# Editing a helical minibinder against a class II aldolase/adducin domain

The starting design was a 74-residue minibinder, two helices joined by an acidic loop, set against a class II aldolase/adducin N-terminal domain-containing protein from Gemmatimonadota. Every structure, and the effect of every edit, was inferred from a model's predictions rather than measured.

Target sequence: MALCCRQLAAQGLIAGRDGNLSVRLAPDRVLVTPSGFIKSLVTAADMVEVDLTGKPRTGGTRKPTSELDLHLRILRHRPDVLAVVHAHPPTATGFAVAGEEIPGNLLPELIFVVGPVPLVPFGMPGTPELGDRIVPYIEANRHQALLLANHGAVTMGRTLDEAWIRMESLEHAARIIAAARGLGDPKPLTARAVERLEALRAQVQREKDA

Starting binder sequence: NDEEERYMRDYRYQLSRLFKRLRRIMERAEENEDDDDEDDEEEFERDMREWMRELDALFRRRFEFMLRQAERQQ

Here is the predicted structure of the unmutated complex.
């Protein structure tokens, strides 16, 4: 987990003390990044273990991320999710600031690797309000990525690597789409091509969940 | 830094090649859009699953490289 924090910082997806990660170690055991740490310098000893209610399980002095509620809302509602990455990818966050969804019909790699990326209405970071905003998007729809209005992005996976790849792919796609819009009106994939990709993705995800 | 630059150039090249292949898979799928041939669906699924395996391998290799770089900076 500490290595992923350092790599996200090296990739420019996390700046300074922003961004936070969580990994489910067991059904009621969660490992999270600490608050107030520069993510390029964080170590394994700095991580904080909590239960699904946010209660620390270790007697350590470190505080969990100030965005703990965001992570716990996801992990409680989605037993299939074992890792959550929250970051401020510059281009993807630009869509969130502009109040725009990242289009789901332009890039096959976005469709297949990341899936649908809804734009969640603004909720105050570090408060239960943000958690309340995301619940409708994770409860019934099994989304693996969300844009958070005026804030950033969150990705989910069955492993930390899967959540990390989704965050990288999200920012990659956002860069391409922003560039394409700068040149003119992007040409979408056909509806049938999108449906075929989505159907195959859903099948692959069910196979991984089994 | 020179090692990172060389790696990132190769990574971008391999990723570009992989995305070109994806575009060819999608072009073929769009050309056959009105064709309900079961063989076309099987080919599409096979090509997409192979593409996904290659993408996963590329990202896994990058993750391993990033681990090595992070360890050197400790």
């Amino acid at each position: 987990m500490a290595l992923c924090c350092r790599q996200l910082a090296a990739q420019g997806l996390i700046a300074g003390r922003d961004g936070n990660l969580s990994v489910r170690l067991a059904p009621d055991r969660v490992l999270v990044t600490p608050s107030g740490f520069i993510k390029s310098l964080v170590t394994a000893a700095d991580m904080v273990e909590v239960d699904l209610t946010g209660k620390p399980r270790t007697g350590g002095t470190r505080k969990p991320t100030s965005e703990l509620d965001l992570h716990l809302r996801i992990l409680r509602h989605r037993p299939d999710v074992l890792a959550v990455v929250h970051a401020h990818p510059p281009t993807a966050t630009g869509f969130a600031v502009a109040g725009e969804e990242i289009p789901g019909n332009l890039l096959p790699e976005l469709i297949f690797v990341v899936g649908p990326v809804p734009l969640v209405p603004f909720g105050m970071p570090g408060t239960p309000e943000l958690g309340d905003r995301i619940v409708p998007y994770i409860e019934a729809n099994r989304h693996q990525a969300l844009l958070l209005a005026n804030h950033g992005a969150v990705t989910m996976g069955r492993t930390l690597d899967e959540a990390w790849i989704r965050m990288e792919s999200l920012e990659h796609a956002a860069r391409i789409i922003a560039a394409a819009r700068g040149l003119g009106d992007p040409k979408p994939l056909t509806a049938r091509a999108v449906e075929r990709l989505e159907a195959l993705r859903a099948q692959v995800q069910r196979e991984k969940d089994a | 830094n020179d090692e990172e630059e060389r790696y990132m150039r190769d990574y971008r090249y391999q990723l570009s090649r992989l995305f070109k292949r994806l575009r060819r898979i999608m072009e073929r799928a769009e050309e056959n859009e009105d064709d309900d041939d079961e063989d076309d669906e099987e080919e599409f699924e096979r090509d997409m699953r192979e593409w996904m395996r290659e993408l996963d391998a590329l990202f896994r290799r990058r993750f391993e490289f990033m681990l090595r770089q992070a360890e050197r900076q400790q």

On the binder's first helix, Phe19, Leu22 and Met26 lay across the area around the target's Pro108 and Glu109. On the second, Phe44, Met48, Trp51 and Met52 covered a hydrophobic patch formed by the target's Phe112, Leu197 and Leu200. Acidic residues in and near the binder's loop faced the target's Thr190, Arg192 and Arg196. Farther along, binder Phe59, Arg62 and Met66 met the target's Ile165, Glu168 and Trp164, respectively.

Each candidate was made from the running best and compared with it.

## Candidate 1: aspartate in place of Glu41

Binder Glu41, on the second helix, formed salt bridges with the target's Arg192 and Arg196. With aspartate there, the model judged binding about as likely as before, and the starting design remained the running best. The shorter side chain still paired with both arginines, whose flexibility probably made up the distance.

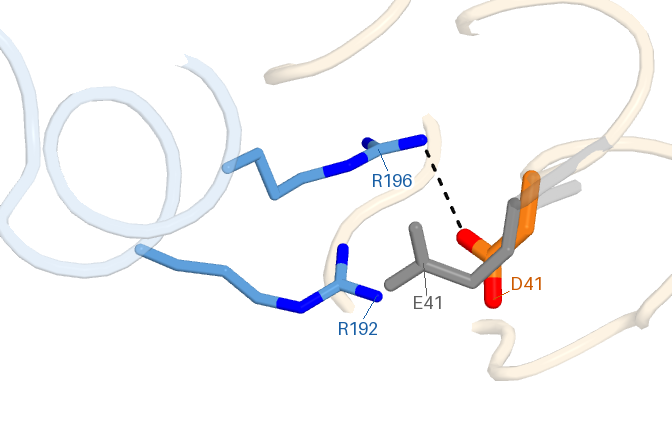
Aspartate in place of binder Glu41 near target Arg192 and Arg196, with the old side chain gray, the new one orange and the target's residues blue. Dashes in these pictures mark polar contacts in a single prediction; the text follows the consensus of the predictions, so the two can differ.

## Candidate 2: lysine in place of Glu30, isoleucine in place of Glu41, methionine in place of Leu67

On the binder's first helix, Glu30 hydrogen-bonded to the backbone of target Thr190 and rested against that residue and Ala193. Binder Glu41 paired with the target's arginines, while Leu67 had no consistent partner.

This candidate was less likely to bind, by the model, and was set aside. It could not be placed reliably on the target. Removing acids and adding a lysine beside an arginine-rich surface may have been unfavorable, but no single edit could be blamed.

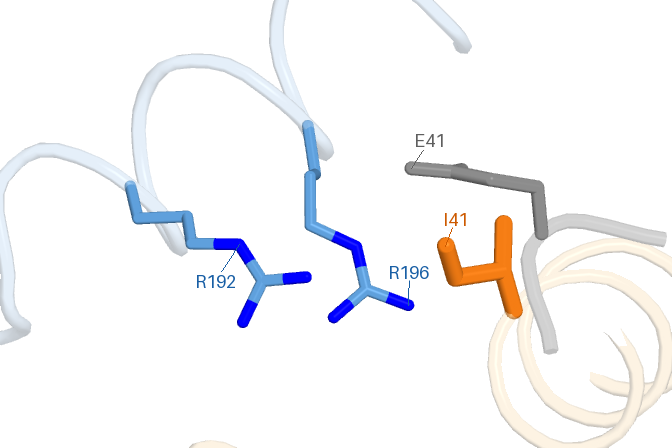
Isoleucine in place of binder Glu41, with target Arg192 and Arg196.

## Candidate 3: arginine in place of Glu33, glutamate in place of Asp36

Both edits lay in the binder's loop. Glu33 hydrogen-bonded to target Thr190 and leaned on it and Arg192, while Asp36 formed a salt bridge with Arg192.

The predicted chance of binding hardly moved, and neither edit was kept. Binder Arg33 only grazed target Arg192, Glu36 found no lasting contact, and Glu30 lost its backbone hydrogen bond. These exposed polar interactions apparently contributed little, perhaps because water competes well for them.

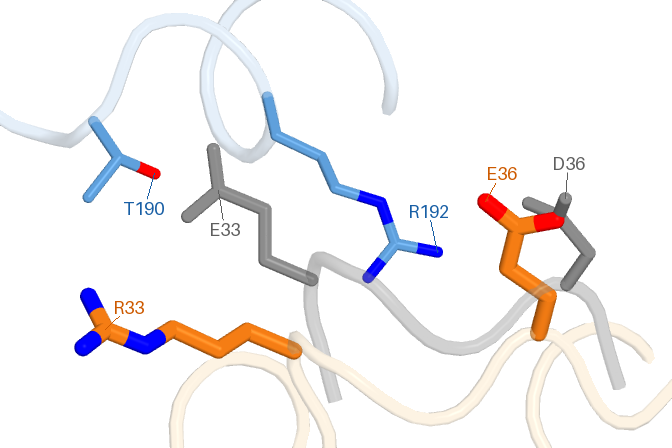
Arginine in place of binder Glu33 and glutamate in place of Asp36, with target Thr190 and Arg192.

## Candidate 4: methionine in place of Arg49

Binder Arg49 reached from the second helix to form a salt bridge with target Glu207. Methionine in its place made the design less likely to bind, by the model, and was dropped. No dependable bound arrangement emerged. Methionine is long but uncharged, so the result suggested that the charge helped position this helix in the starting design.

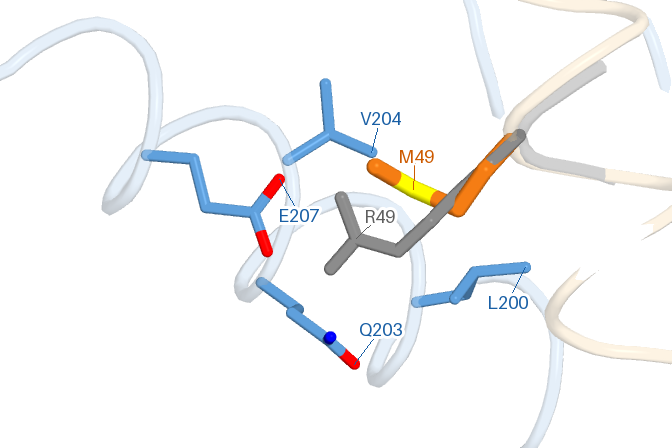
Methionine in place of binder Arg49, with target Leu200, Gln203, Val204 and Glu207.

## Candidate 5: aspartate in place of Glu45, glutamate in place of Gln74

Binder Glu45, on the second helix, lay against target Leu200. Gln74, the binder's last residue, had no regular contact.

The model rated the pair less likely to bind, so the running best stood. The binder's position became uncertain. Aspartate offers less hydrocarbon to a neighboring leucine and favors helices less than glutamate does, a possible explanation, although the terminal edit was not tested separately.

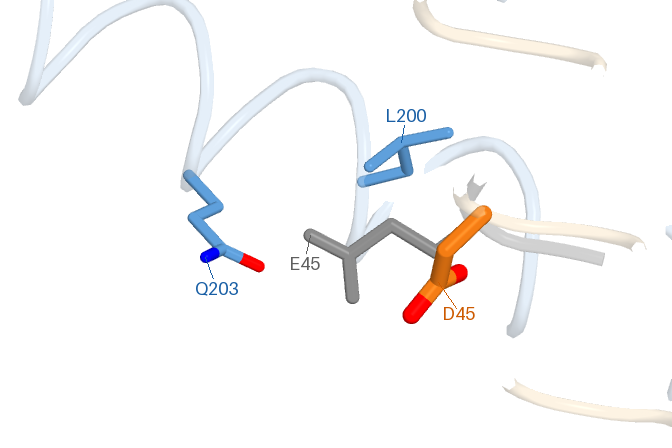
Aspartate in place of binder Glu45, with target Leu200 and Gln203.

## Candidate 6: glutamate in place of Phe19, leucine in place of Met48, methionine in place of Phe59

Binder Phe19, on the first helix, touched target Glu109 and His172. On the second, Met48 sat among target Phe112, Leu197 and Leu200, and Phe59 met Ile165.

Binding became less likely, by the model, and the edits were discarded. The prediction gave no trustworthy placement. An acid beside target Glu109 could have been repelled, but the other edits also reshaped hydrophobic contacts and may have contributed.

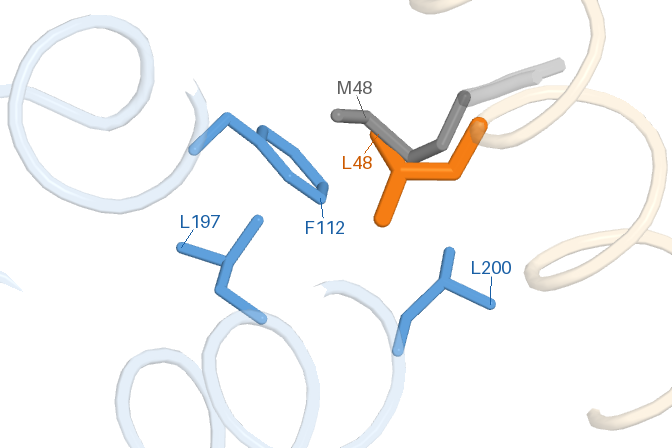
Leucine in place of binder Met48, with target Phe112, Leu197 and Leu200.

## Candidate 7: asparagine in place of Glu41

This edit removed the charge with which binder Glu41 engaged target Arg192 and Arg196. The candidate came out about as likely to bind, by the model, and was not carried forward. Asn41 hydrogen-bonded to both arginines, and elsewhere binder Phe63 came against target Asp161. A negative charge at position 41 therefore seemed dispensable.

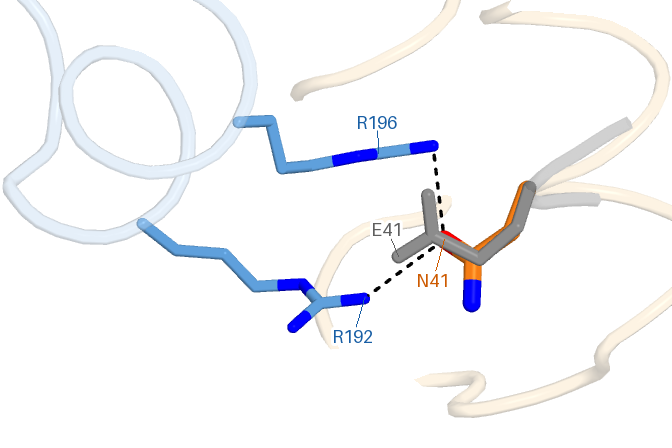
Asparagine in place of binder Glu41, with target Arg192 and Arg196.

## Candidate 8: phenylalanine in place of Met66

Late in the second helix, binder Met66 rested on target Trp164. With phenylalanine there, the design was more likely to bind, by the model, and became the running best. The ring kept the contact with Trp164 and also reached the target's Leu3 and Gln7. A broad, rigid side chain probably filled the space between these helical residues better than flexible methionine.

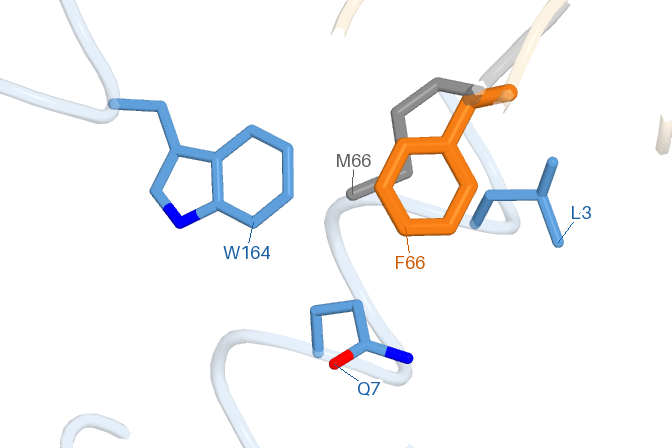
Phenylalanine in place of binder Met66, with target Leu3, Gln7 and Trp164, and the old binder laid onto the new pose.

## Candidate 9: alanine in place of Phe63

In the running best, binder Phe63 pressed against target Asp161, about a helical turn before Phe66. Alanine in its place raised the modelled likelihood of binding and was kept. Ala63 just brushed Asp161, while binder Glu4 gained a hydrogen bond to target Gln7. A bulky nonpolar ring is a poor partner for a carboxylate, and removing it may have let this end of the binder settle.

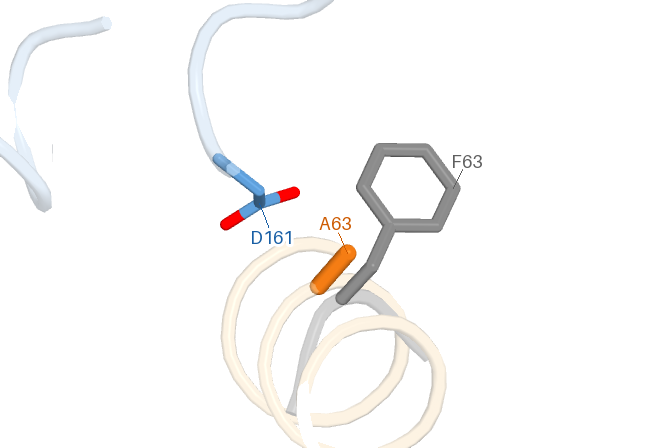
Alanine in place of binder Phe63, with target Asp161.

## Candidate 10: alanine in place of Glu41, leucine in place of Glu45, histidine in place of Leu55

All three positions lay on the binder's second helix. Glu41 paired with target Arg192 and Arg196, Glu45 lay on Leu200, and Leu55 skimmed Val113.

By the model, this candidate was far less likely to bind, and it was abandoned. Neither Ala41 nor Leu45 held a contact, and His55 still only skimmed Val113. Binder Phe19 gained contact with target Val113, and Arg62 a hydrogen bond to the backbone of Asp161. However, binder Phe44 and Met48 both left target Leu197, and Arg49 lost Glu207. The helix seemed to have shifted on the hydrophobic patch, though the edit responsible was unclear.

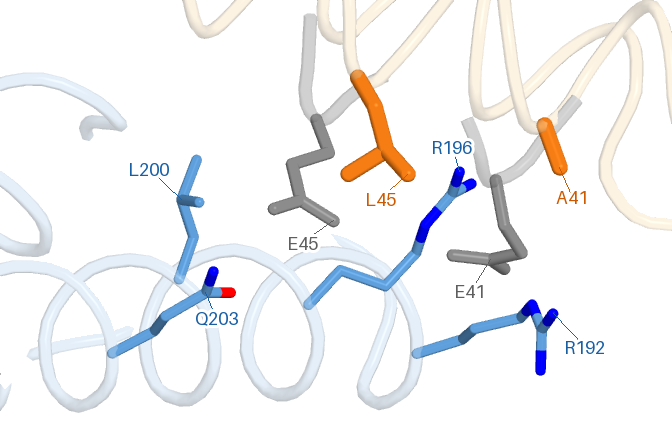
Alanine in place of binder Glu41 and leucine in place of Glu45, with target Arg192, Arg196, Leu200 and Gln203.

## Candidate 11: glutamine in place of Arg12, valine in place of Met26

On the binder's first helix, Arg12 had no stable partner, and Met26 touched target Pro108, Ala193 and Leu197.

Together the edits made binding more likely, by the model, and both entered the running best. Gln12 hydrogen-bonded to target Glu168. Val26 kept Pro108 and Leu197 but exchanged Ala193 for Leu189. Binder Met8, Tyr11 and Arg23 also gained contacts with target Gln7, Glu168 and Pro108, respectively. Compact valine may have let the helix lie closer, although the credit could not be divided between the edits.

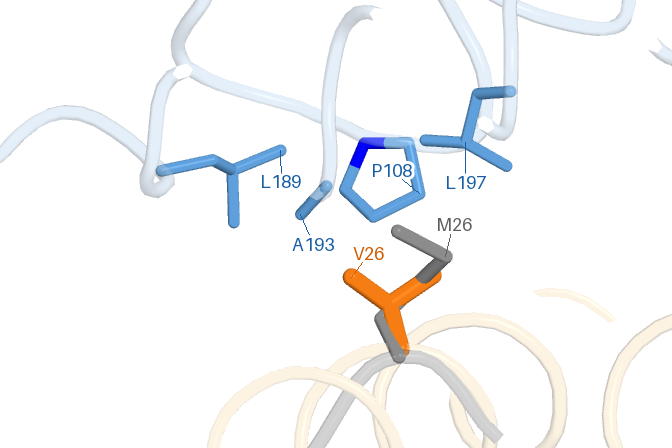
Valine in place of binder Met26, with target Pro108, Leu189, Ala193 and Leu197.

## Candidate 12: serine in place of Glu41, glutamate in place of Gln73

Binder Glu41 now formed a salt bridge with target Arg192, while Gln73, at the end of the second helix, lightly touched target Leu3 and Arg6.

The model found binding neither more nor less likely, and the running best was unchanged. Ser41 made only glancing contact with target Arg196, and Glu73 paired with Arg6. The lost and gained salt bridges may have cancelled, or neither may have mattered much.

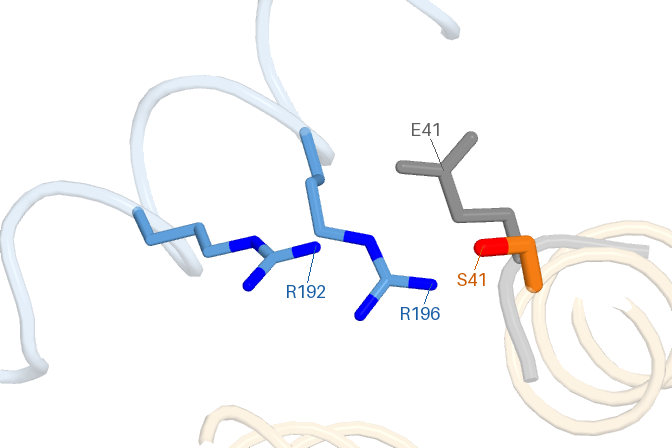
Serine in place of binder Glu41, with target Arg192 and Arg196.

## Candidate 13: isoleucine in place of Val26, tyrosine in place of Glu30

Binder Val26 touched target Pro108, Leu189 and Leu197. A turn away, binder Glu30 lay against target Leu189, Thr190 and Ala193 and hydrogen-bonded to the Thr190 backbone.

The predicted likelihood of binding fell sharply, and both edits were rejected. Tyr30 reproduced the glutamate's contacts, while Ile26 lost Leu189. Binder Tyr11 left target Glu168, and Arg23 lost a hydrogen bond to His172. Enlarging neighboring side chains may have displaced the helix, but the contacts did not fully explain so large a fall.

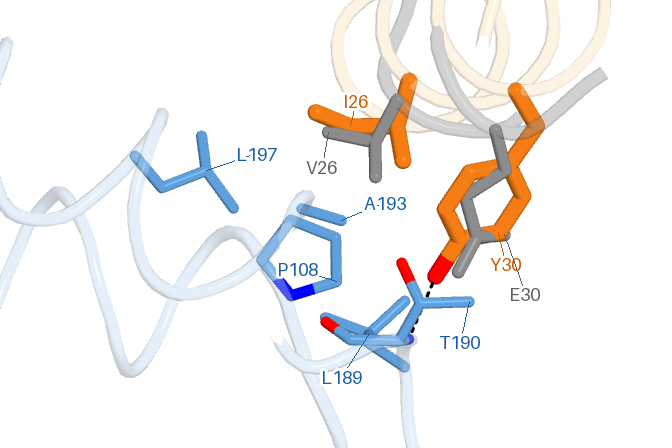
Tyrosine in place of binder Glu30 and isoleucine in place of Val26, with target Pro108, Leu189, Thr190, Ala193 and Leu197.

## Candidate 14: asparagine in place of Glu30

Here binder Glu30, beside the target's Leu189–Thr190 loop and Ala193, was edited alone. Asparagine left the design less likely to bind, by the model, so glutamate stayed. Asn30 hydrogen-bonded to Thr190 but lacked the glutamate's packing. Binder Arg23, Val26 and Glu33 also lost contacts with target His172, Leu189 and Arg192, respectively. Glutamate's particular combination of reach, slenderness and charge seemed to suit this spot better than a hydrogen bond alone.

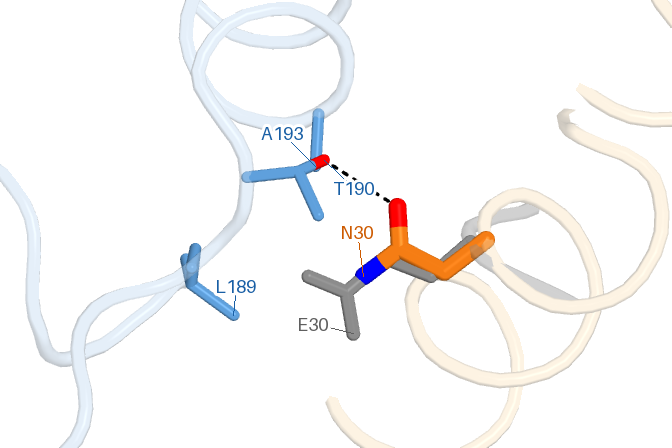
Asparagine in place of binder Glu30, with target Leu189, Thr190 and Ala193.

## Candidate 15: valine in place of Asp40, serine in place of Glu41, tryptophan in place of Phe59

On the second helix, binder Asp40 and Glu41 formed salt bridges with target Arg196 and Arg192, respectively, and Phe59 lay on Ile165.

This combination was more likely to bind, by the model, and became the running best. Val40 had no persistent contact and Ser41 scarcely met Arg196, but Trp59 spanned target Val113 and Ile165. Binder Phe19, Phe44 and Arg62 gained packing against target Val113, Leu200 and Ile165, respectively, while Met8 lost Gln7 and Tyr11 lost Glu168. Wider hydrophobic coverage by the indole ring was a plausible cause, though tryptophan was never tested alone.

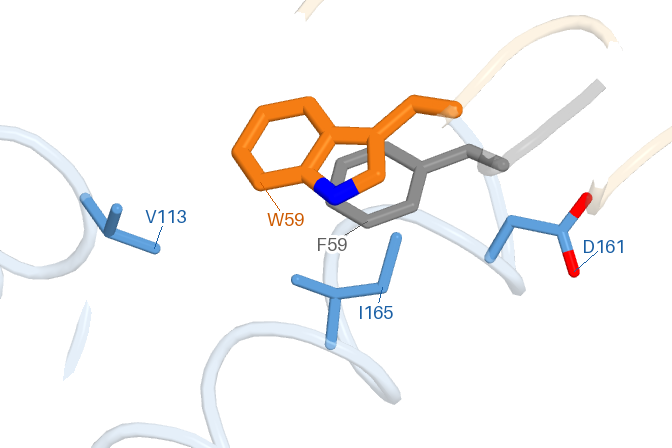
Tryptophan in place of binder Phe59, with target Val113, Asp161 and Ile165.

## Candidate 16: phenylalanine in place of Tyr7, asparagine in place of Glu30, arginine in place of Met52

Binder Tyr7 had no consistent contact, Glu30 still lay against target Leu189, Thr190 and Ala193, and Met52 rested on Phe112.

The model considered this candidate less likely to bind, and it was not kept. Phe7 stayed unengaged, and Asn30 again offered only a hydrogen bond to target Thr190. Arg52 left Phe112 to touch Val204 and pair with Glu207, while binder Phe44 lost Leu200. Asparagine had already been unfavorable alone, and giving up hydrophobic packing may have added to the cost.

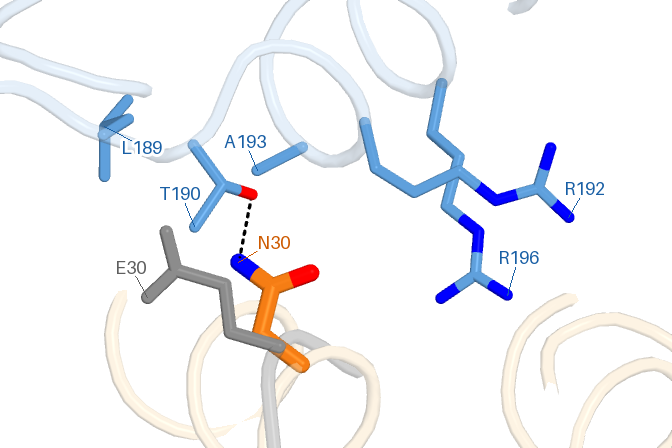
Asparagine in place of binder Glu30, with target Leu189, Thr190, Arg192, Ala193 and Arg196.

## The resulting design and what the predictions favored

Candidate 15 was the best overall, carrying Gln12, Val26, Val40, Ser41, Trp59, Ala63 and Phe66. It was far more likely to bind than the starting design, by the model, and its interface was predicted with confidence.

Final binder sequence: NDEEERYMRDYQYQLSRLFKRLRRIVERAEENEDDDDEDVSEEFERDMREWMRELDALWRRRAEFFLRQAERQQ

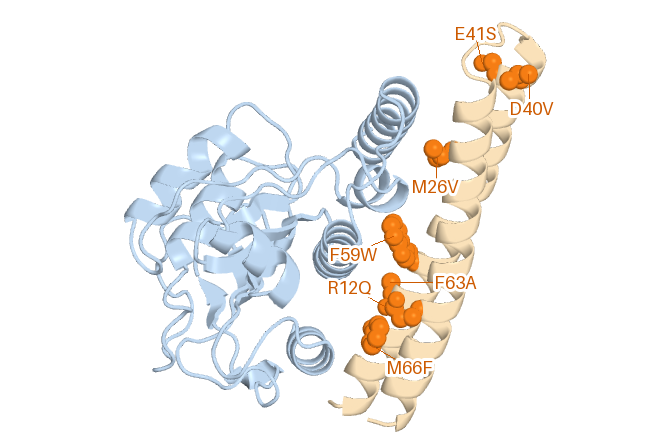
The whole final complex, with the target pale blue, the binder pale orange and the side chains that differ from the start as orange spheres.

The predictions favored a long, mostly hydrophobic binding face. Binder Phe19, Leu22 and Val26 covered the target's Pro108, Glu109, Val113 and Leu197, with Arg23 adding a salt bridge to Glu109. Binder Phe44 and Met48 lay on target Leu200, and Trp51 and Met52 on Phe112. Beyond them, an aromatic ring at binder position 66 suited target Leu3, Gln7 and Trp164, and a small residue at 63 suited the spot beside Asp161. Tryptophan at 59 and valine at 26 belonged to favorable combinations, without separate evidence for either.

Among the binder's polar positions, the predictions favored glutamate at 30, against the target's Thr190 loop, and arginine over methionine at 49, although its salt bridge was not among the final contacts. Binder Arg62 stayed paired with target Glu168. The acids at binder positions 33, 36, 40 and 41 appeared replaceable, despite facing the target's arginines.

The clearest things to avoid, by the model, were asparagine at binder position 30, methionine at 49 and a bulky ring at 63. Combinations that enlarged both 26 and 30, replaced Glu45, or put a charge at 19 or 52 also fared poorly. Overall, the predictions favored well-fitted packing on this target's nonpolar surface over additional exposed salt bridges.